Designing a minibinder against the ISMca7 transposase

The starting design is a 71-residue minibinder that lays its second and third helices against ISMca7, a transposase from Pseudomonadota. Any effect on binding described here, like every structure, is computed rather than measured.

Target sequence, possibly one domain of the protein: MILQEGKMVDATLIHAPSSTKNRDRKRDPEMHQTKKGNQWYFGMKAHVATDTQGLVQAVEFTAAHVPDHRVLEELLTGDEKTVLADRGYDYPQVHEFLRKQGIQDAVARRRFPGQKTGLQALQRFNRRVASIRARGEHAFRVLKCQFGYRKTRYRGLAKNGAQLTTLFALVNLYLVRKELCWLRA

Starting binder sequence: QLSEEDKKLSPENREKKRIIKRTIRIDIRMLDKITKKIYSAGHKLPPGSPLYRNVRDPERLKELLEKLLKV

The predicted pose of the binder on its target:
């Protein structure tokens, strides 16, 4: 299977302050708790579509409990050649949407309970998708590690989303910093 | 597609310029979308936060990027 240039869809959890001892005495009502593994989180999600170079092209924001797959359509324009995503997006609604749009479906697949045939092909496909998704610098790593973004600083999805969208635009400039150095010269 | 000035650049430098302009156009579209969404919902954008003092709101960053695109 030859994967064409396309978009990678992903999401990250962002913590929000949960203390009731702050000035507002209540945690943010637009945020939500969620469980990842054995850990509880309170906050929001940033959902992104990136190109294969890792540039963030679209962002959407939700409370932390909203499943990732429900946001995928909002991140796309519909004219993409390929969409890549991890197994967390493996839902009939996602596959149907991509099929109807004529988009190559490179969403990693879950194993059916009791599935015994086609496992090697499934594993090869999933490894190929993961390999392509790993090629660029990760926008979430730049945001969290390079820019040090740790927790929300405003109340509500709207204000935090505006701040995060500005930060993702700066992430994109960081990703092309070597080219920007040429422009300065 | 290529301007006359761009034709004078080496292939390597033309590619660098292409990458920069594409990146700026992506950013402008993303910033424009969030600005319109926030204003249509009746919110005002926050002024620069203390933790990001050098980061302006999406509207001001978009304006800077639009100026850079003309270079």
């Amino acid at each position: 299977m030859i994967l064409q240039e396309g978009k990678m869809v992903d999401a990250t959890l962002i913590h929000a302050p949960s203390s009731t001892k702050n000035r507002d005495r209540k945690r943010d009502p637009e945020m939500h708790q969620t469980k990842k593994g054995n850990q509880w989180y309170f906050g929001m999600k940033a959902h992104v579509a990136t190109d294969t170079q890792g540039l963030v092209q679209a962002v959407e924001f939700t409370a932390a409990h909203v499943p990732d797959h429900r946001v995928l359509e909002e991140l796309l324009t519909g004219d993409e050649k390929t969409v890549l995503a991890d197994r967390g997006y493996d839902y009939p609604q996602v596959h149907e949407f991509l099929r109807k749009q004529g988009i190559q479906d490179a969403v990693a697949r879950r194993r059916f309970p009791g599935q015994k045939t086609g496992l090697q092909a499934l594993q090869r496909f999933n490894r190929r998708v993961a390999s392509i998704r790993a090629r660029g610098e990760h926008a979430f790593r730049v945001l969290k590690c390079q820019f040090g973004y740790r927790k929300t600083r405003y109340r509500g999805l709207a204000k935090n989303g505006a701040q995060l969208t500005t930060l993702f635009a700066l992430v994109n400039l960081y990703l092309v910093r070597k080219e920007l150095c040429w422009l300065r010269a | 597609q290529l301007s006359e000035e761009d034709k004078k650049l080496s292939p390597e430098n033309r590619e660098k310029k292409r990458i920069i302009k594409r990146t700026i156009r992506i950013d402008i579209r993303m910033l424009d979308k969030i600005t319109k969404k926030i204003y249509s919902a009746g919110h005002k954008l926050p002024p620069g936060s203390p933790l990001y003092r050098n980061v302006r709101d999406p509207e001001r960053l978009k304006e800077l990027l639009e100026k850079l695109l003309k270079v």

The binder's second helix runs along the target's helical surface from Ala158 to Leu183 and reaches a neighboring strand. Along it, binder residues Arg22, Lys33 and Lys37 form salt bridges, the first with the target's Asp51 and the others with its Glu60. The third helix rests against target residues Ala162, Thr166, Leu170 and Leu173. Each variant below makes a substitution in the binder and is compared with the running best, initially the starting design.

1. Problem: Ile20, in the second helix, nestles against the target's Glu179, Leu180, Trp182 and Leu183. What does Ile20Gln do? Solution: Predicted binding is greatly reduced. The variant has no reliable placement on the target, so its contacts cannot be described. A polar amide is probably a poor replacement for a hydrocarbon side chain on this largely hydrophobic patch.

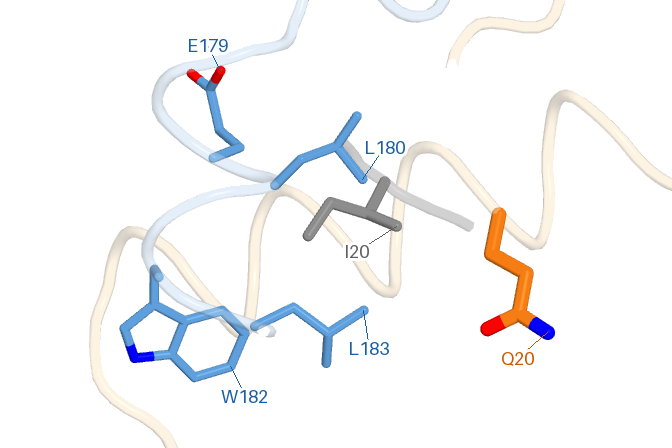
Ile20Gln, laid onto the earlier design's pose, near target residues Glu179, Leu180, Trp182 and Leu183, with the old side chain gray, the new one orange and the target's residues blue. The close-ups each come from a single predicted structure, whose polar contacts are dashed; the discussion ignores those that don't recur across predictions.

2. Problem: Asp27, midway along the second helix, touches the target's Ala169 and hydrogen-bonds to its Asn172. How does Asp27Glu fare? Solution: It ranks far worse. Glu27 lies against target residues Ala169, Asn172 and Leu173, but the hydrogen bond is gone. Binder Met30 trades the target's Ala169 for Ala58, while binder Ile19 and Thr23 lose the target's Glu179 and Val176, respectively. The extra methylene probably carries the carboxylate past its partner and disturbs the seating of the helix.

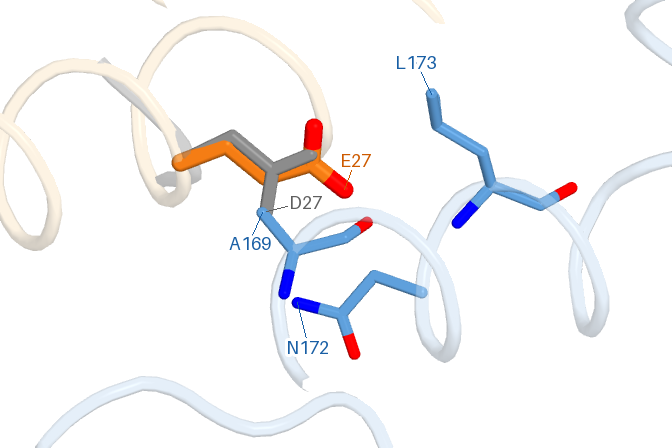
Asp27Glu with target residues Ala169, Asn172 and Leu173.

3. Problem: What happens with Ile20Phe, which puts an aromatic ring where isoleucine meets the target's Glu179, Leu180, Trp182 and Leu183? Solution: The substitution is predicted to weaken binding sharply, and no dependable bound arrangement emerges. Given the glutamine result, hydrophobicity may be necessary here without being sufficient: the rigid ring is probably too bulky or the wrong shape.

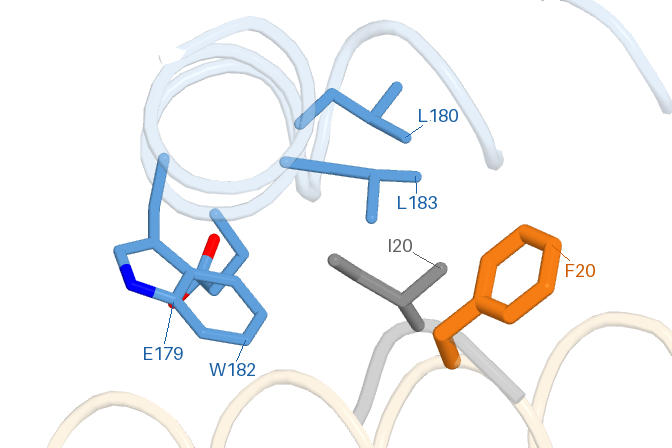
Ile20Phe, overlaid on the earlier design's pose, with target residues Glu179, Leu180, Trp182 and Leu183.

4. Problem: Asp57, in the third helix, only grazes the target's Thr166. What comes of Asp57Tyr? Solution: Predicted binding is improved, and this variant becomes the running best. Tyr57 itself still just brushes Thr166. Elsewhere, binder Leu51 and Asn54 gain contact with the target's Lys159, while binder His43 leaves the target's Ala158. The benefit may be indirect, with the start of the third helix settling closer to the target, but the tyrosine's own contacts do not explain it.

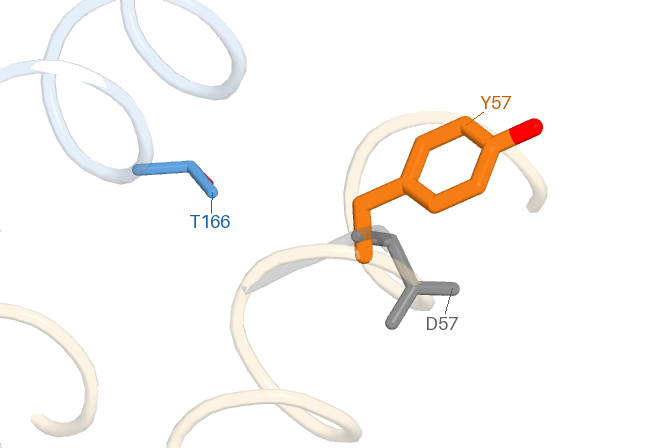
Asp57Tyr with target residue Thr166.

5. Problem: Ile19, in the second helix, leans on the target's Val176 and Glu179. How does Ile19Asn compare? Solution: Predicted binding is essentially unchanged, and Ile19 stays. Asn19 gives up Val176, remains against Glu179, and hydrogen-bonds to both Glu179 and the target's Gln53. The polar interactions plausibly offset the lost hydrophobic contact.

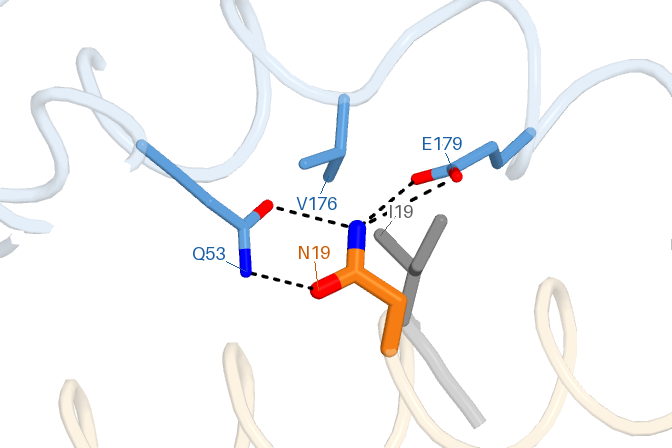
Ile19Asn with target residues Gln53, Val176 and Glu179.

6. Problem: Asn54, in the third helix, touches the target's Lys159 in the running best. What is the effect of Asn54Met? Solution: The variant ranks better and becomes the running best, now carrying Asn54Met/Asp57Tyr. Met54 keeps the contact with Lys159 and also reaches the target's Tyr154 and Gln163. Its long, flexible, nonpolar side chain likely covers the aromatic ring and the aliphatic parts of lysine and glutamine better than a short amide can.

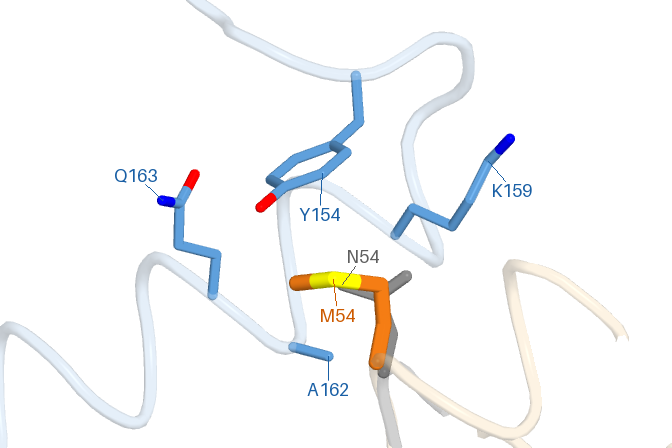
Asn54Met with target residues Tyr154, Lys159, Ala162 and Gln163.

7. Problem: Asp27 sits against the target's Ala169 and hydrogen-bonds to its Asn172. What follows when Asp27Asn removes the charge? Solution: The variant ranks about the same and is not carried forward. Asn27 preserves both interactions and adds a hydrogen bond to the backbone of Ala169. Together with the glutamate result, this suggests that length and hydrogen-bond geometry matter more here than charge.

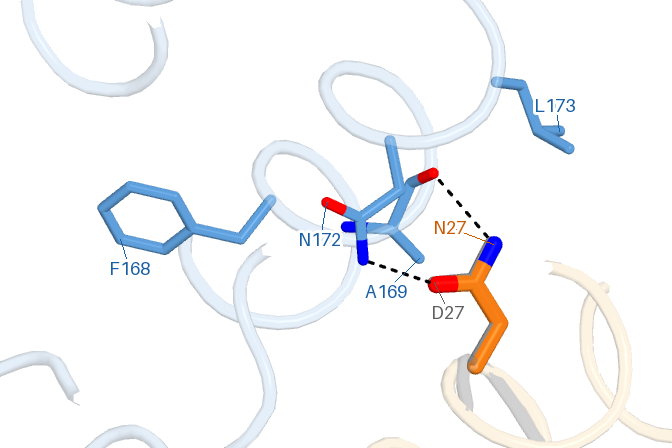
Asp27Asn with target residues Phe168, Ala169, Asn172 and Leu173.

8. Problem: Lys67, late in the third helix, has no lasting contact with the target. What does Lys67Tyr bring? Solution: Predicted binding holds about level, so Lys67 remains. The tyrosine does not engage the target either, presumably because this position lies outside the interface.

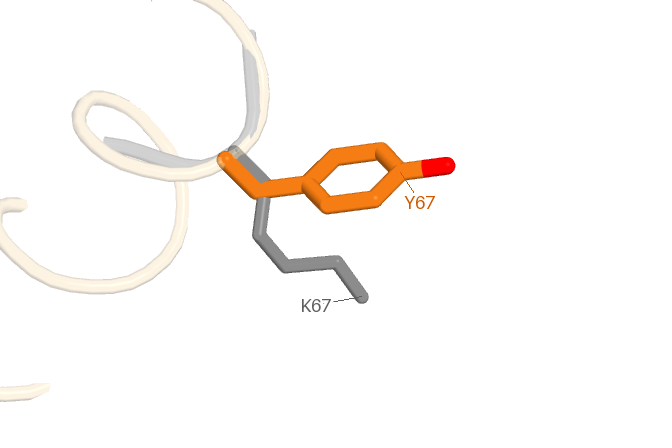
Lys67Tyr, with no target residue close enough to be drawn.

9. Problem: Met54 spans the target's Tyr154, Lys159 and Gln163. How does Met54Asp perform? Solution: It is predicted to weaken binding, and Met54 is kept. Asp54 touches only Lys159, without forming a salt bridge, and binder Leu51 loses the target's Ala158 and Lys159. Like asparagine, aspartate seems too short and polar to cover this surface, even with an opposite charge nearby.

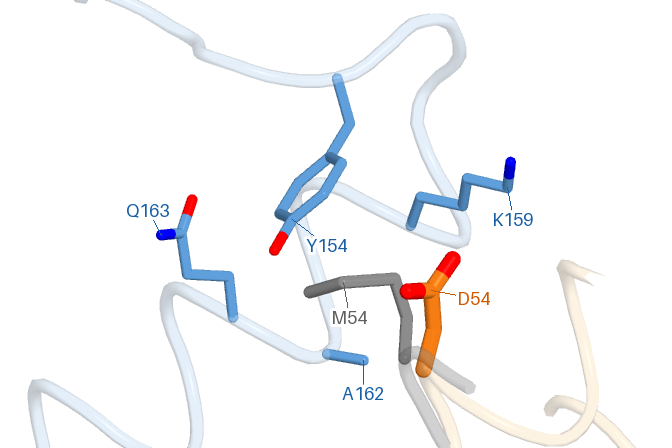
Met54Asp with target residues Tyr154, Lys159, Ala162 and Gln163.

10. Problem: Ile34, in the second helix, rests on the target's Gly161 and Thr165. Where does Ile34Gln rank? Solution: It ranks roughly level with the running best, which stands. Gln34 keeps Thr165 and leaves Gly161 for the target's Val59, touching it and hydrogen-bonding to its backbone. Binder Met30 gains the target's Gln57, and binder Lys33 hydrogen-bonds to the backbone of the target's Glu74. Accessible backbone groups may be what lets a polar residue break even here.

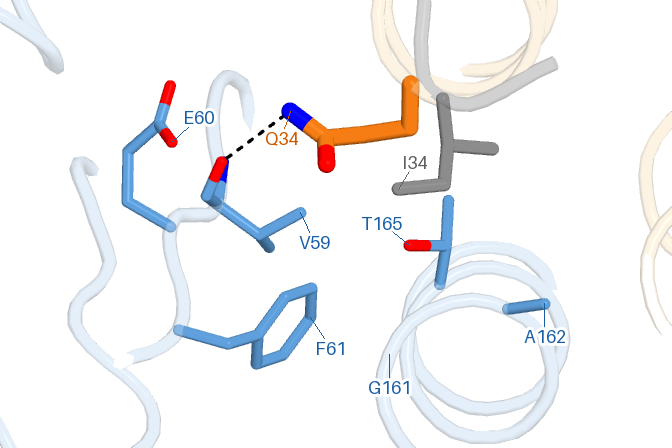
Ile34Gln with target residues Val59, Glu60, Phe61, Gly161, Ala162 and Thr165.

11. Problem: In the running best, Ile20 contacts the target's Glu179, Leu180 and Leu183. What does Ile20Leu do? Solution: Predicted binding is about the same, and Ile20 is retained. Leucine meets the same target residues. The patch apparently accepts a shift in branching when size and aliphatic character are preserved.

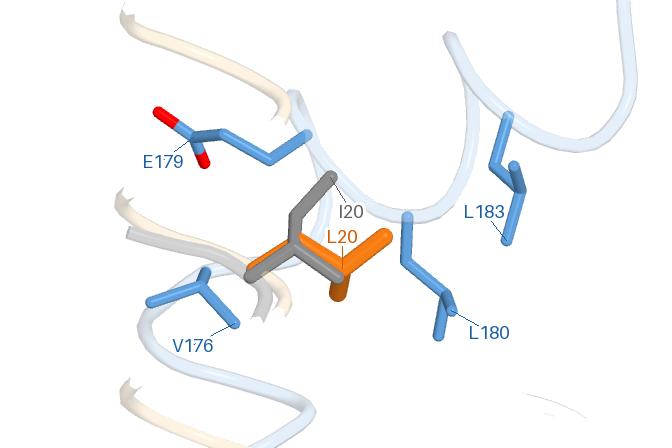
Ile20Leu with target residues Val176, Glu179, Leu180 and Leu183.

12. Problem: Asp32 belongs to the second helix but makes no steady contact with the target. What results from Asp32Glu? Solution: The ranking hardly moves, and Asp32 stays. Glu32 also remains clear of the target. The same lengthening that is costly at binder position 27 is probably tolerated here because there is no interface geometry to upset.

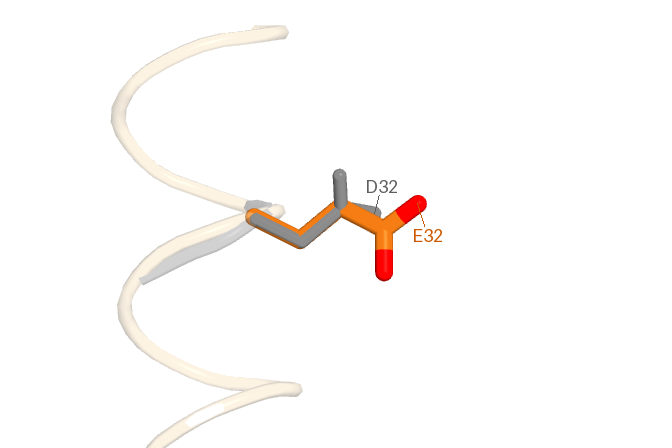
Asp32Glu, with no target residue near enough to be shown.

13. Problem: Leu61, in the third helix, lies against the target's Leu170. How does Leu61Met fare? Solution: Predicted binding is effectively unchanged, and the substitution is not kept. Met61 holds on to Leu170 and also reaches the target's Ala169. Both side chains seem to supply adequate hydrophobic cover, so the added contact brings no clear gain.

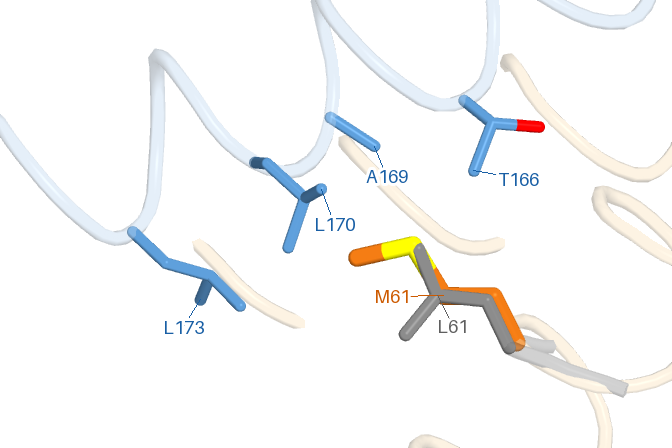
Leu61Met with target residues Thr166, Ala169, Leu170 and Leu173.

14. Problem: What happens when Ile20Lys places a positive charge where isoleucine touches the target's Glu179, Leu180 and Leu183? Solution: The variant ranks far worse, with no trustworthy position on the target, and Ile20 stays. Although Glu179 could in principle pair with lysine, putting a charge against the leucines likely costs more. Taken together, the variants here point to a need for a medium-sized aliphatic side chain.

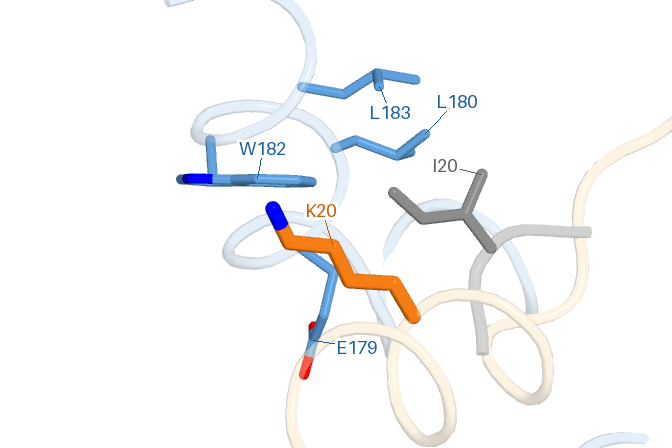
Ile20Lys, superposed on the earlier design's pose, with target residues Glu179, Leu180, Trp182 and Leu183.

15. Problem: Thr23, in the second helix, contacts the target's Leu55, Asn172 and Val176. What is the effect of Thr23Trp? Solution: Predicted binding shows no real change, so Thr23 remains. Trp23 keeps Leu55 and Val176 and exchanges Asn172 for the target's Glu179. Binder residues Lys17, Ile24 and Met30 gain the target's Leu183, Leu180 and Gln57, respectively, while binder residues Leu9, Lys16 and Ile19 lose its Trp182, Glu179 and Val176. The large ring appears to be accommodated by a rearrangement whose gains and losses cancel.

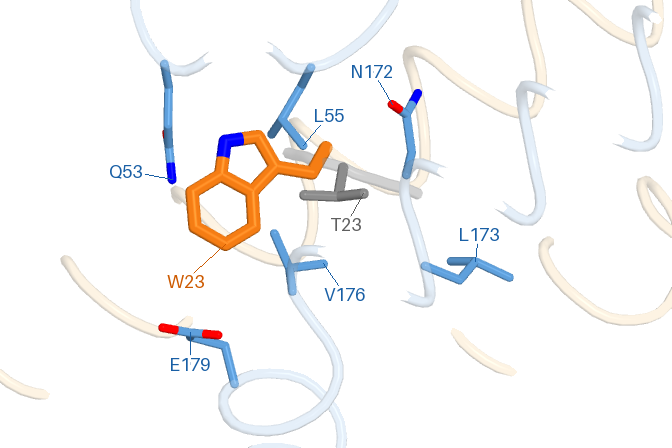
Thr23Trp with target residues Gln53, Leu55, Asn172, Leu173, Val176 and Glu179.

16. Problem: How does Ile34Tyr compare, with an aromatic ring replacing the isoleucine that touches the target's Gly161 and Thr165? Solution: It ranks about the same and is not adopted. Tyr34 keeps those contacts, adds the target's Phe61 and Ala162, and hydrogen-bonds to the backbone of target residues Ala158 and Ala162. Binder Ile38 also picks up Ala158. As with glutamine, the site seems accommodating, and the extra contacts do not translate into a better ranking.

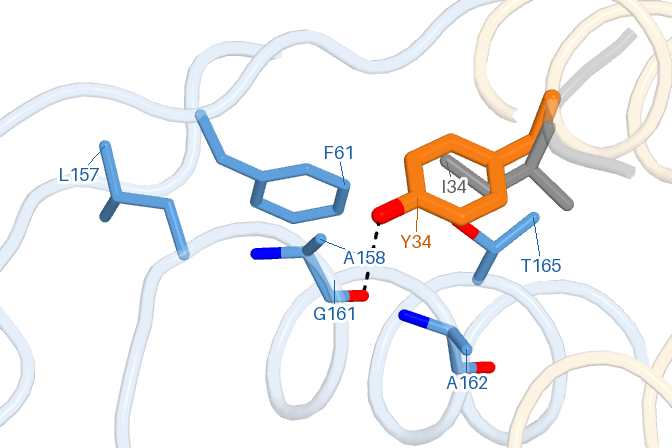
Ile34Tyr with target residues Phe61, Leu157, Ala158, Gly161, Ala162 and Thr165.

The best design overall is Asn54Met/Asp57Tyr. It ranks far better than the starting design, and its interface is predicted with confidence.

Final binder sequence: QLSEEDKKLSPENREKKRIIKRTIRIDIRMLDKITKKIYSAGHKLPPGSPLYRMVRYPERLKELLEKLLKV

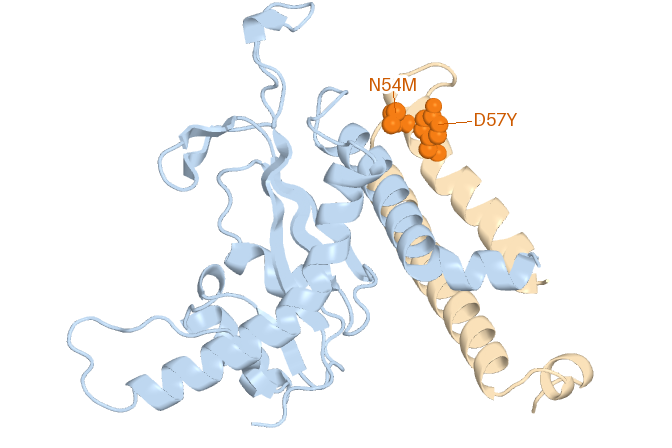
The whole final complex, with the target pale blue, the binder pale orange and the side chains that differ from the start shown as orange spheres.

The predictions favor a binder whose second helix fits closely at positions 20 and 27. Position 20 calls for isoleucine or leucine against the target's Leu180 and Leu183. Position 27 calls for a short hydrogen-bonding residue, aspartate or asparagine, facing the target's Asn172. The modelled interface also includes binder Met30 in a hydrophobic cluster and the salt bridges to the target's Asp51 and Glu60, although no variant tests these.

In the third helix, the predictions favor a long nonpolar side chain, methionine, at position 54, spanning the target's Tyr154, Lys159 and Gln163. They also favor tyrosine over aspartate at position 57, perhaps for indirect reasons. Binder positions 19, 23, 34 and 61 tolerate the alternatives tried without gaining from them, as do 32 and 67 outside the interface. The choices to avoid, on these predictions, are glutamine, lysine or phenylalanine at position 20, glutamate at 27, and short polar or acidic residues at 54.